Biochemist: Which surface of the target, a cyanobacterial nucleotidyltransferase, does this nanobody cover?

Structural biologist: A helical face, the strands beside it and some neighboring loops. Both the structures and the binding outcomes we discuss are computed, not measured.

Biochemist: Here is the target: MKIDELLHEKREKILQIAQKHGAYNVRIFDLGVQDKPQLDEEVDFLVNLEPERSLLDQGGLLMELRDLLGCEVYVFTEAGLQEDYRDRVLKEAIPV

And the starting nanobody: EVQLVESGGGLVQAGGSLRLSCVASGIDISGTIMAWYRQPPGNERDWVATIADSTAYYADSVKGRFTVSRDNAKNTLYLQMNSLEPEDTATYYCWDYQNRIWGQGTLVTVSS

Folding the sequences together gives this model.
């Protein structure tokens, strides 16, 4: 199954898992980076976190989405984006 | 510049133990999600363990035998490997999810 089809099929579950961890405004983006720990498809998520949520919630969200999708998953907040690509990612990210 | 340097690999007998280290520079590891991966000879790189803040997650194949931890004062990630099996033979890498960087790896060989 192509990653786009998988994201469409799992959209509601993705949003439920995000809400469980206090994440909202769930978007996806493409960094175009080639240096990955695995050769499989990956999904890069950009989220906002509710106040007082922490790296624990971000890590838990990452791990649950990884289990759901069966591929590598990254979860970023706007503040966690590196300066090199922050403006581009904020401009290009699309809603799930 | 972010750099990760793994060490502690070597040859060990089945049933033995090793502790791997990953020293980070250019970042504060307490502010990022860190992981260990391994690449067995002739195979794809497999996820081993992840640590986010104080919570650790493990692949089923290593649960109960491996422990990921960190020492924030030394900016170092650890992987304690106990009850090693020949199937644990691999090059082990640490990974920084936020900065998308990994080190050169450290080879672990477990002999039967």
């Amino acid at each position: 199954m192509k990653i786009d089809e998988l994201l469409h099929e799992k959209r509601e579950k993705i949003l439920q898992i995000a809400q469980k961890h206090g994440a909202y405004n769930v978007r996806i983006f493409d960094l175009g980076v080639q240096d990955k720990p695995q050769l499989d498809e990956e999904v890069d998520f950009l989220v906002n976190l509710e106040p007082e949520r922490s790296l624990l919630d971000q890590g838990g969200l990452l791990m649950e989405l990884r289990d759901l999708l069966g591929c590598e998953v990254y979860v970023f907040t706007e503040a966690g984006l590196q300066e090199d690509y922050r403006d581009r990612v904020l401009k290009e990210a699309i809603p799930v | 510049e972010v750099q990760l340097v793994e060490s502690g690999g070597g040859l060990v007998q089945a049933g033995g133990s090793l502790r791997l280290s990953c020293v980070a520079s250019g970042i504060d590891i307490s502010g990022t999600i860190m992981a260990w991966y391994r690449q067995p000879p002739g195979n794809e790189r497999d996820w081993v363990a992840t640590i986010a803040d104080s919570t650790a997650y493990y692949a089923d194949s290593v649960k109960g035998r491996f422990t990921v931890s960190r020492d924030n004062a030394k900016n170092t990630l650890y992987l304690q490997m106990n009850s090693l099996e020949p199937e644990d033979t691999a090059t082990y890498y640490c990974w920084d999810y936020q900065n998308r960087i990994w080190g050169q790896g450290t080879l672990v060989t477990v002999s039967s």

Numbering runs sequentially along each chain, without an antibody scheme. Each mutation is in the nanobody and is compared with the working design, the best so far.

First, Y97→W in CDR3, where tyrosine rests against target L62 and Y74. I claim it makes a better binder. Agree?

Structural biologist: I disagree; predicted binding is worse. Tryptophan keeps both partners and adds target V73, but its larger, rigid ring may fit less comfortably.

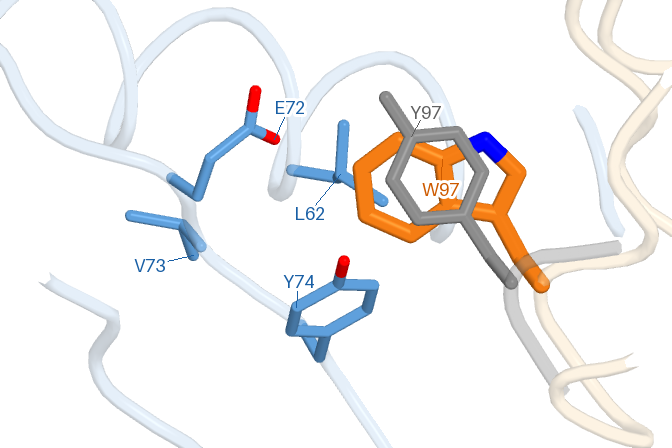
Y97→W beside target L62, E72, V73 and Y74, with the old side chain gray, the new one orange and target residues blue. Throughout, dashed lines are the polar contacts of just the one model drawn; some don't hold up in repeat predictions, and the text doesn't count them.

Biochemist: N99 in CDR3 only grazes target Q82. Does N99→H bind more tightly?

Structural biologist: No, predicted binding is essentially unchanged. Histidine makes a backbone hydrogen bond with Q82 and binder R100 reaches target F76, while binder Y37 leaves target P37. These shifts may cancel.

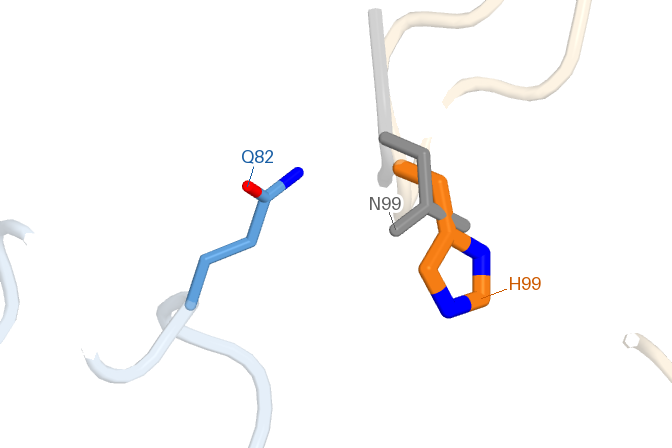
N99→H near target Q82.

Biochemist: R100 in CDR3 touches target L31, V33 and Y74 and forms salt bridges with target E42 and D44. Can I order R100→Q without worrying about losing binding?

Structural biologist: No, binding is expected to drop sharply. No reliable pose emerges, so I can only infer that glutamine gives up the charge pairing without offering much nonpolar surface in return.

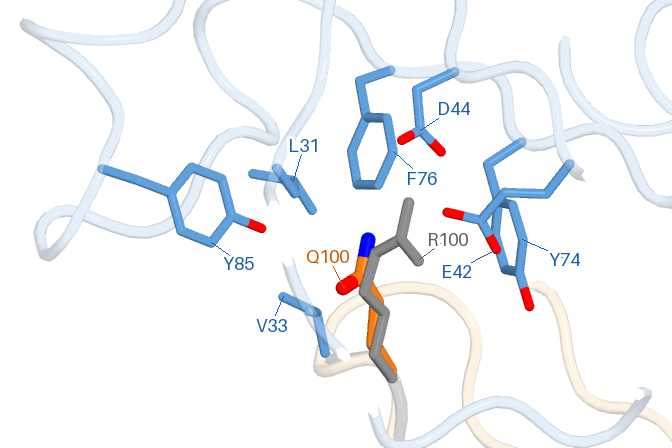
R100→Q overlaid on the earlier design's pose, near target L31, V33, E42, D44 and Y74.

Biochemist: Q98 in CDR3 brushes target Q58, F76, Q82 and Y85. Does Q98→L undermine what the working design does well?

Structural biologist: No, it builds on it, with better predicted binding. Leucine lightly touches target L55, Q58, V75, F76 and G80, largely nonpolar surroundings that probably suit it better than an amide. Q98→L joins the working design.

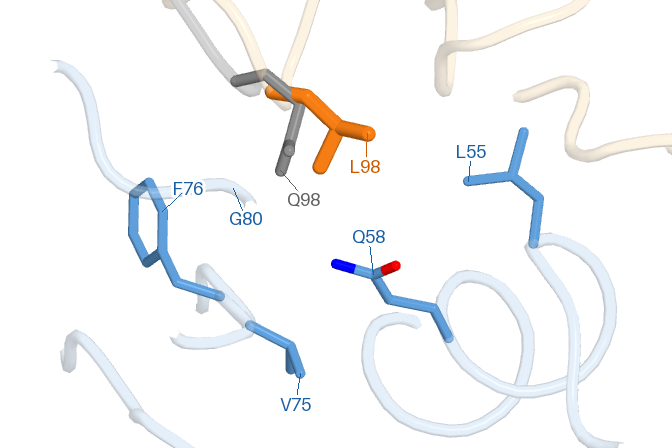
Q98→L among target L55, Q58, V75, F76 and G80.

Biochemist: I33 in CDR1 now lies against target Q58 and G59. Which way does I33→L move binding?

Structural biologist: Neither way, in the prediction. Leucine adds target L55, and binder A52 meets target G59, yet the two isomers seem to serve equally well. I33 stays.

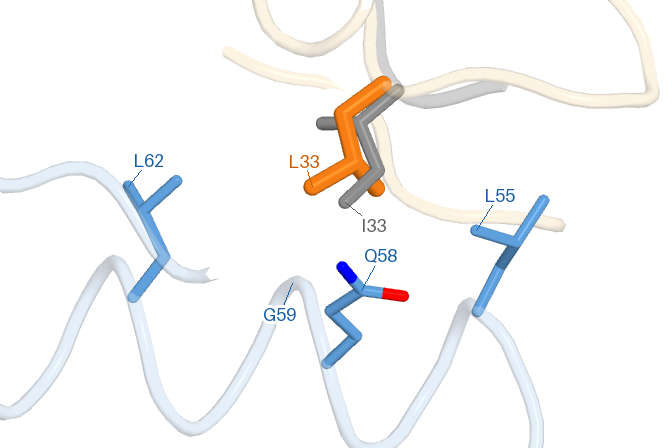
I33→L beside target L55, Q58, G59 and L62.

Biochemist: S30 in CDR1 scarcely reaches target L55. Briefly, S30→F and binding?

Structural biologist: No real predicted effect. The ring also just skims L55, so it probably buries little. Binder W102 gains a hydrogen bond to the backbone of target D35, without evident benefit.

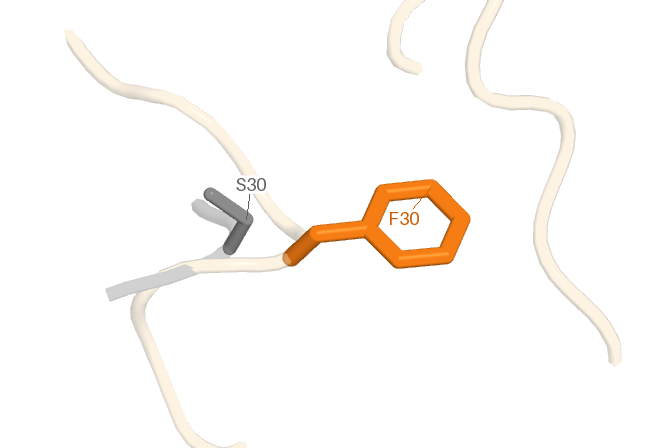
S30→F, with no target residue close enough to draw.

Biochemist: T32, also in CDR1, has only a glancing contact with target L55. I claim T32→W is a better binder. Agree?

Structural biologist: I disagree; it is predicted to be far worse, and the complex cannot be modeled with confidence. Such a bulky ring may crowd the interface or distort the loop.

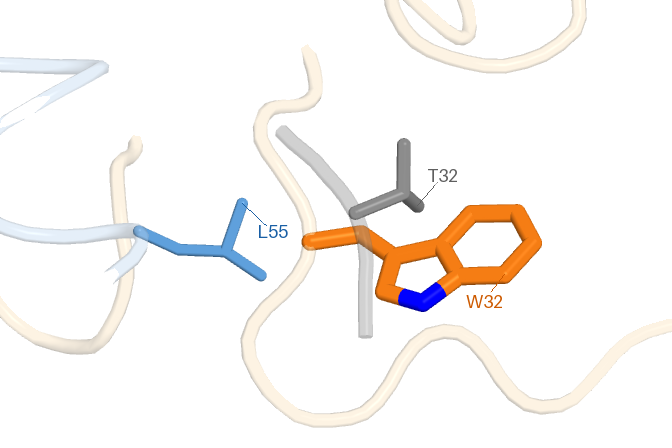
T32→W near target L55.

Biochemist: Y57 in CDR2 leans on target M63. Does Y57→F bind more tightly?

Structural biologist: No, modeled binding is weaker. Phenylalanine still meets M63, so the contacts don't explain the loss. The missing hydroxyl may suit a partly exposed position.

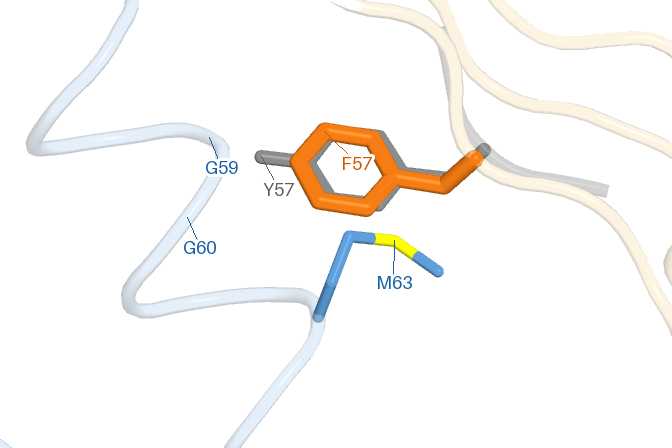
Y57→F beside target G59, G60 and M63.

Biochemist: Back to S30 and its faint contact with target L55. Can I order S30→N without losing binding?

Structural biologist: Yes, it is expected to hold steady. Asparagine is just as distant from L55. With small, polar and aromatic residues equivalent, this position looks peripheral, and serine stays.

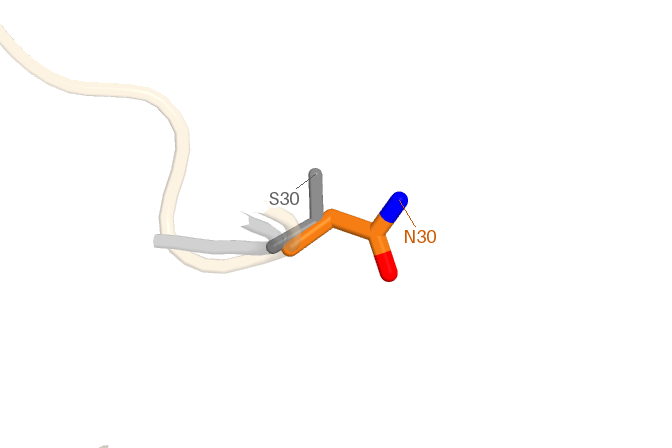
S30→N, with no target residue near enough to show.

Biochemist: Binder L98 lightly touches target L55, Q58, V75, F76 and G80. Does L98→I undermine the working design?

Structural biologist: Yes, predicted binding falls. Isoleucine keeps only a faint contact with Q58, although binder I33 gains target L62. Branching nearer the backbone probably keeps it from the patch leucine reaches, so shape seems to matter alongside hydrophobicity.

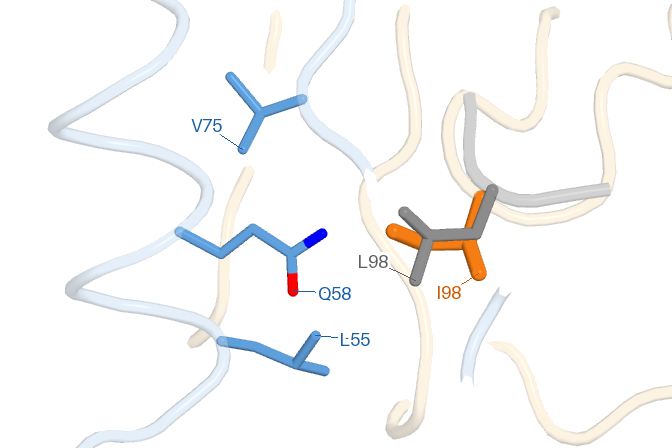
L98→I near target L55, Q58 and V75.

Biochemist: Y97 still sits against target L62 and Y74. In which direction does Y97→F take binding?

Structural biologist: Steeply downward, in the prediction. Phenylalanine has the same partners, so the contacts leave this unexplained. Perhaps a rigid ring is an imperfect fit here and tyrosine's hydroxyl partly compensates.

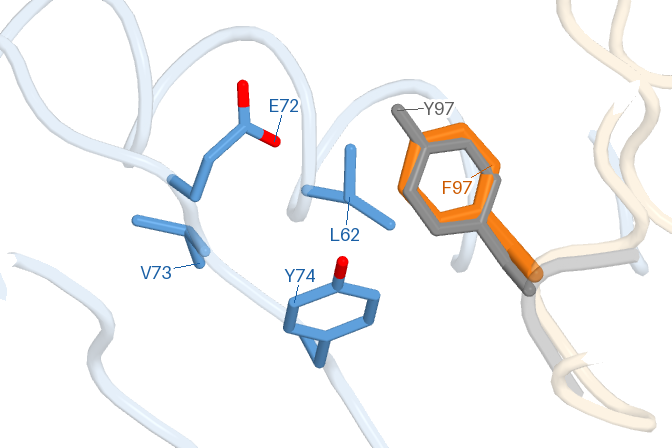
Y97→F beside target L62, E72, V73 and Y74.

Biochemist: Same tyrosine, same contacts with target L62 and Y74. Briefly, Y97→M?

Structural biologist: It improves predicted binding. Methionine keeps both partners, while binder W95 gains a hydrogen bond to target Y74 and binder L98 settles against target Q58. A slim, flexible chain may let its neighbors seat better than any of the rings does. Y97→M is carried forward with Q98→L.

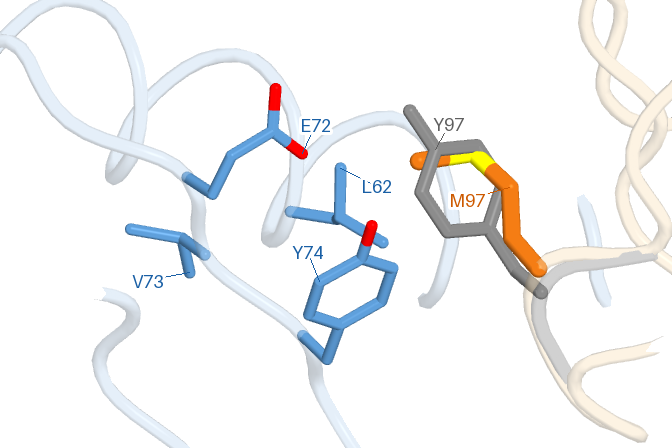
Y97→M beside target L62, E72, V73 and Y74.

Biochemist: In this working design, N99 makes a backbone hydrogen bond with target Q82. I claim N99→H now gives a better binder. Agree?

Structural biologist: I disagree; it is predicted to bind worse. That bond disappears and binder R45 leaves target P37, although binder R100 gains target F76 and a salt bridge to target D44. Earlier, asparagine had no such bond to lose, which may be why the same mutation was harmless then.

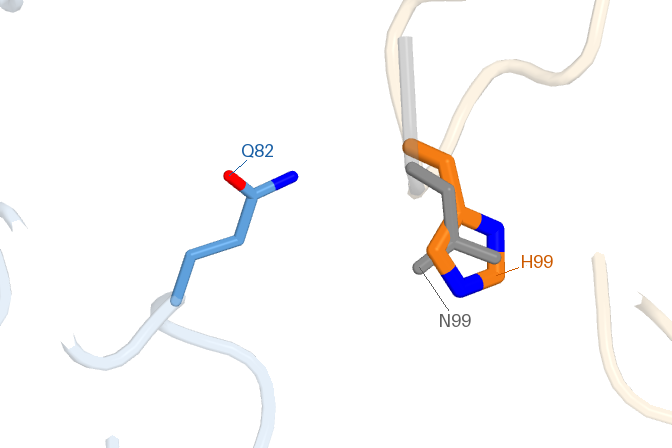
N99→H near target Q82.

Biochemist: R100 now contacts target L31 and D35, with salt bridges to target D35 and E42. Does R100→I bind more tightly?

Structural biologist: No, computed binding is about the same. Isoleucine lies against target K36, Y74 and F76, and binder W95 shifts its packing from target Y74 to P37. Compact nonpolar contact can apparently replace the salt bridges, but with no gain, R100 stays.

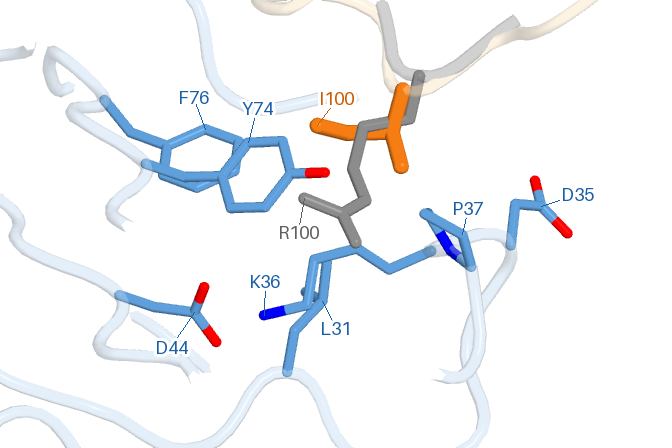
R100→I among target L31, D35, K36, Y74 and F76.

Biochemist: Y57 remains against target M63. Can I order Y57→K without worrying?

Structural biologist: No, expect a large loss of binding. There is no dependable pose to inspect, but a charged chain is probably a poor substitute for a ring over methionine. Tyrosine beats both replacements.

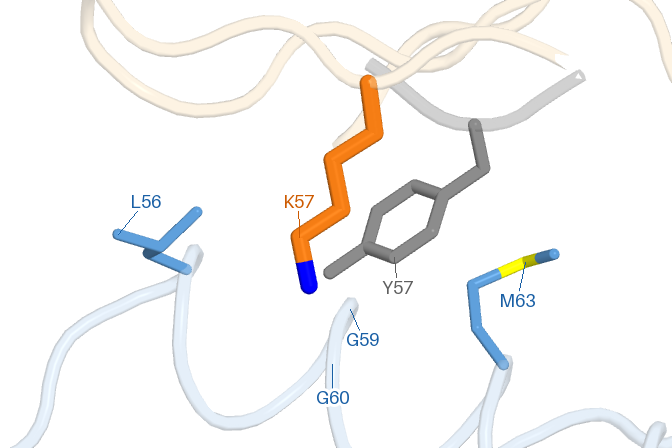
Y57→K near target L56, G59, G60 and M63.

Biochemist: Again R100, touching target L31 and pairing with target D35 and E42. Does R100→F undermine the working design?

Structural biologist: Yes, severely, according to the prediction. Phenylalanine meets target L31, K36, Y74 and F76. Binder Y37 and W95 gain target P37, W95 also reaches target K36, and binder R45 loses P37. Isoleucine gave up the salt bridges too, so their loss alone can't explain this; the rigid ring may fit poorly despite its contacts.

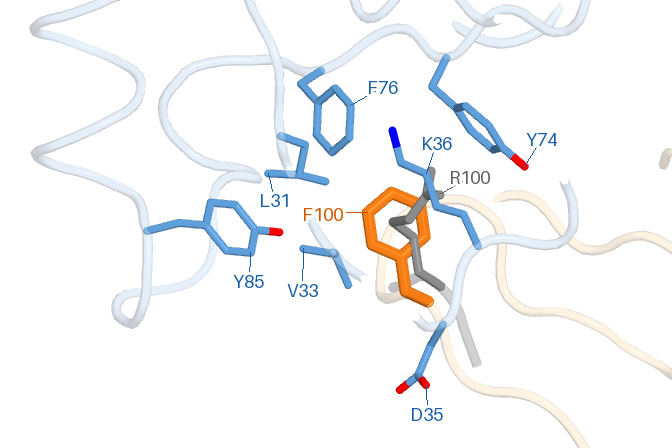
R100→F among target L31, D35, K36, Y74 and F76.

Biochemist: Binder T55 in CDR2 just brushes target L56. Which way does T55→K move binding?

Structural biologist: Upward: predicted binding improves, and T55→K is kept. Lysine also only brushes L56, so the contacts offer no explanation. A longer-range attraction to the target's many acidic residues is possible, but that is a guess.

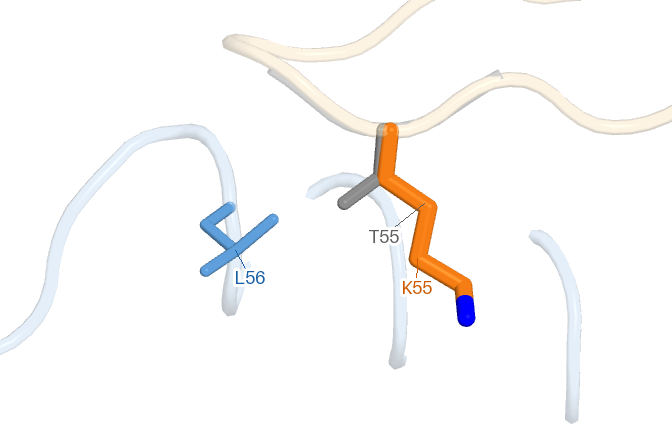
T55→K near target L56.

Biochemist: Which design is best overall?

Structural biologist: The one with T55→K + Y97→M + Q98→L. It is predicted to bind far better than the start, with a confidently modeled interface.

Its sequence is: EVQLVESGGGLVQAGGSLRLSCVASGIDISGTIMAWYRQPPGNERDWVATIADSKAYYADSVKGRFTVSRDNAKNTLYLQMNSLEPEDTATYYCWDMLNRIWGQGTLVTVSS

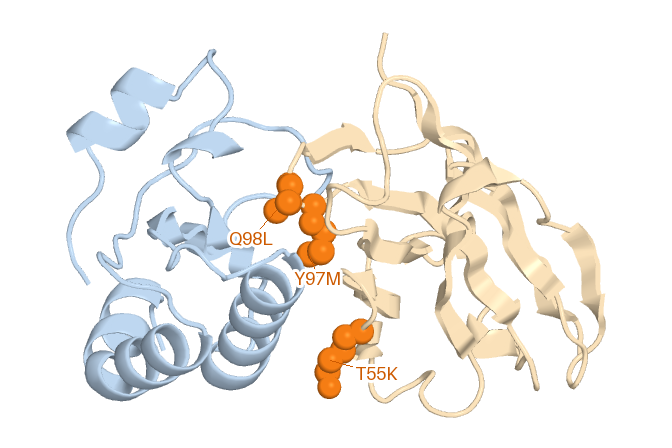
The final complex, with the target pale blue, the binder pale orange and the side chains that differ from the start as orange spheres.

Biochemist: So what does this target want from a binder?

Structural biologist: The predictions favor well-fitted nonpolar contact along the helix and strands, with polar contacts at the loops. In the binder, W47, T50 and Y57 cover target M63, with tyrosine preferred at 57, while isoleucine or leucine at 33 meets target Q58. CDR3 does best with flexible methionine at 97 against target L62 and Y74, leucine at 98, and asparagine at 99 for the backbone bond with target Q82. Position 100 takes arginine for target D35 and E42, or isoleucine for the nearby aromatics. Lysine is favored at 55, and position 30 appears tolerant.

Binder Y37, R45, W95 and W102 hydrogen-bond to target E72, Q38, Y74 and D35 respectively, though none of them was varied.

The predictions argue against tryptophan at 32, phenylalanine or lysine at 57, tryptophan or phenylalanine at 97, isoleucine at 98, glutamine or phenylalanine at 100, and histidine at 99 once asparagine makes its bond. On this surface, they favor fit over added bulk.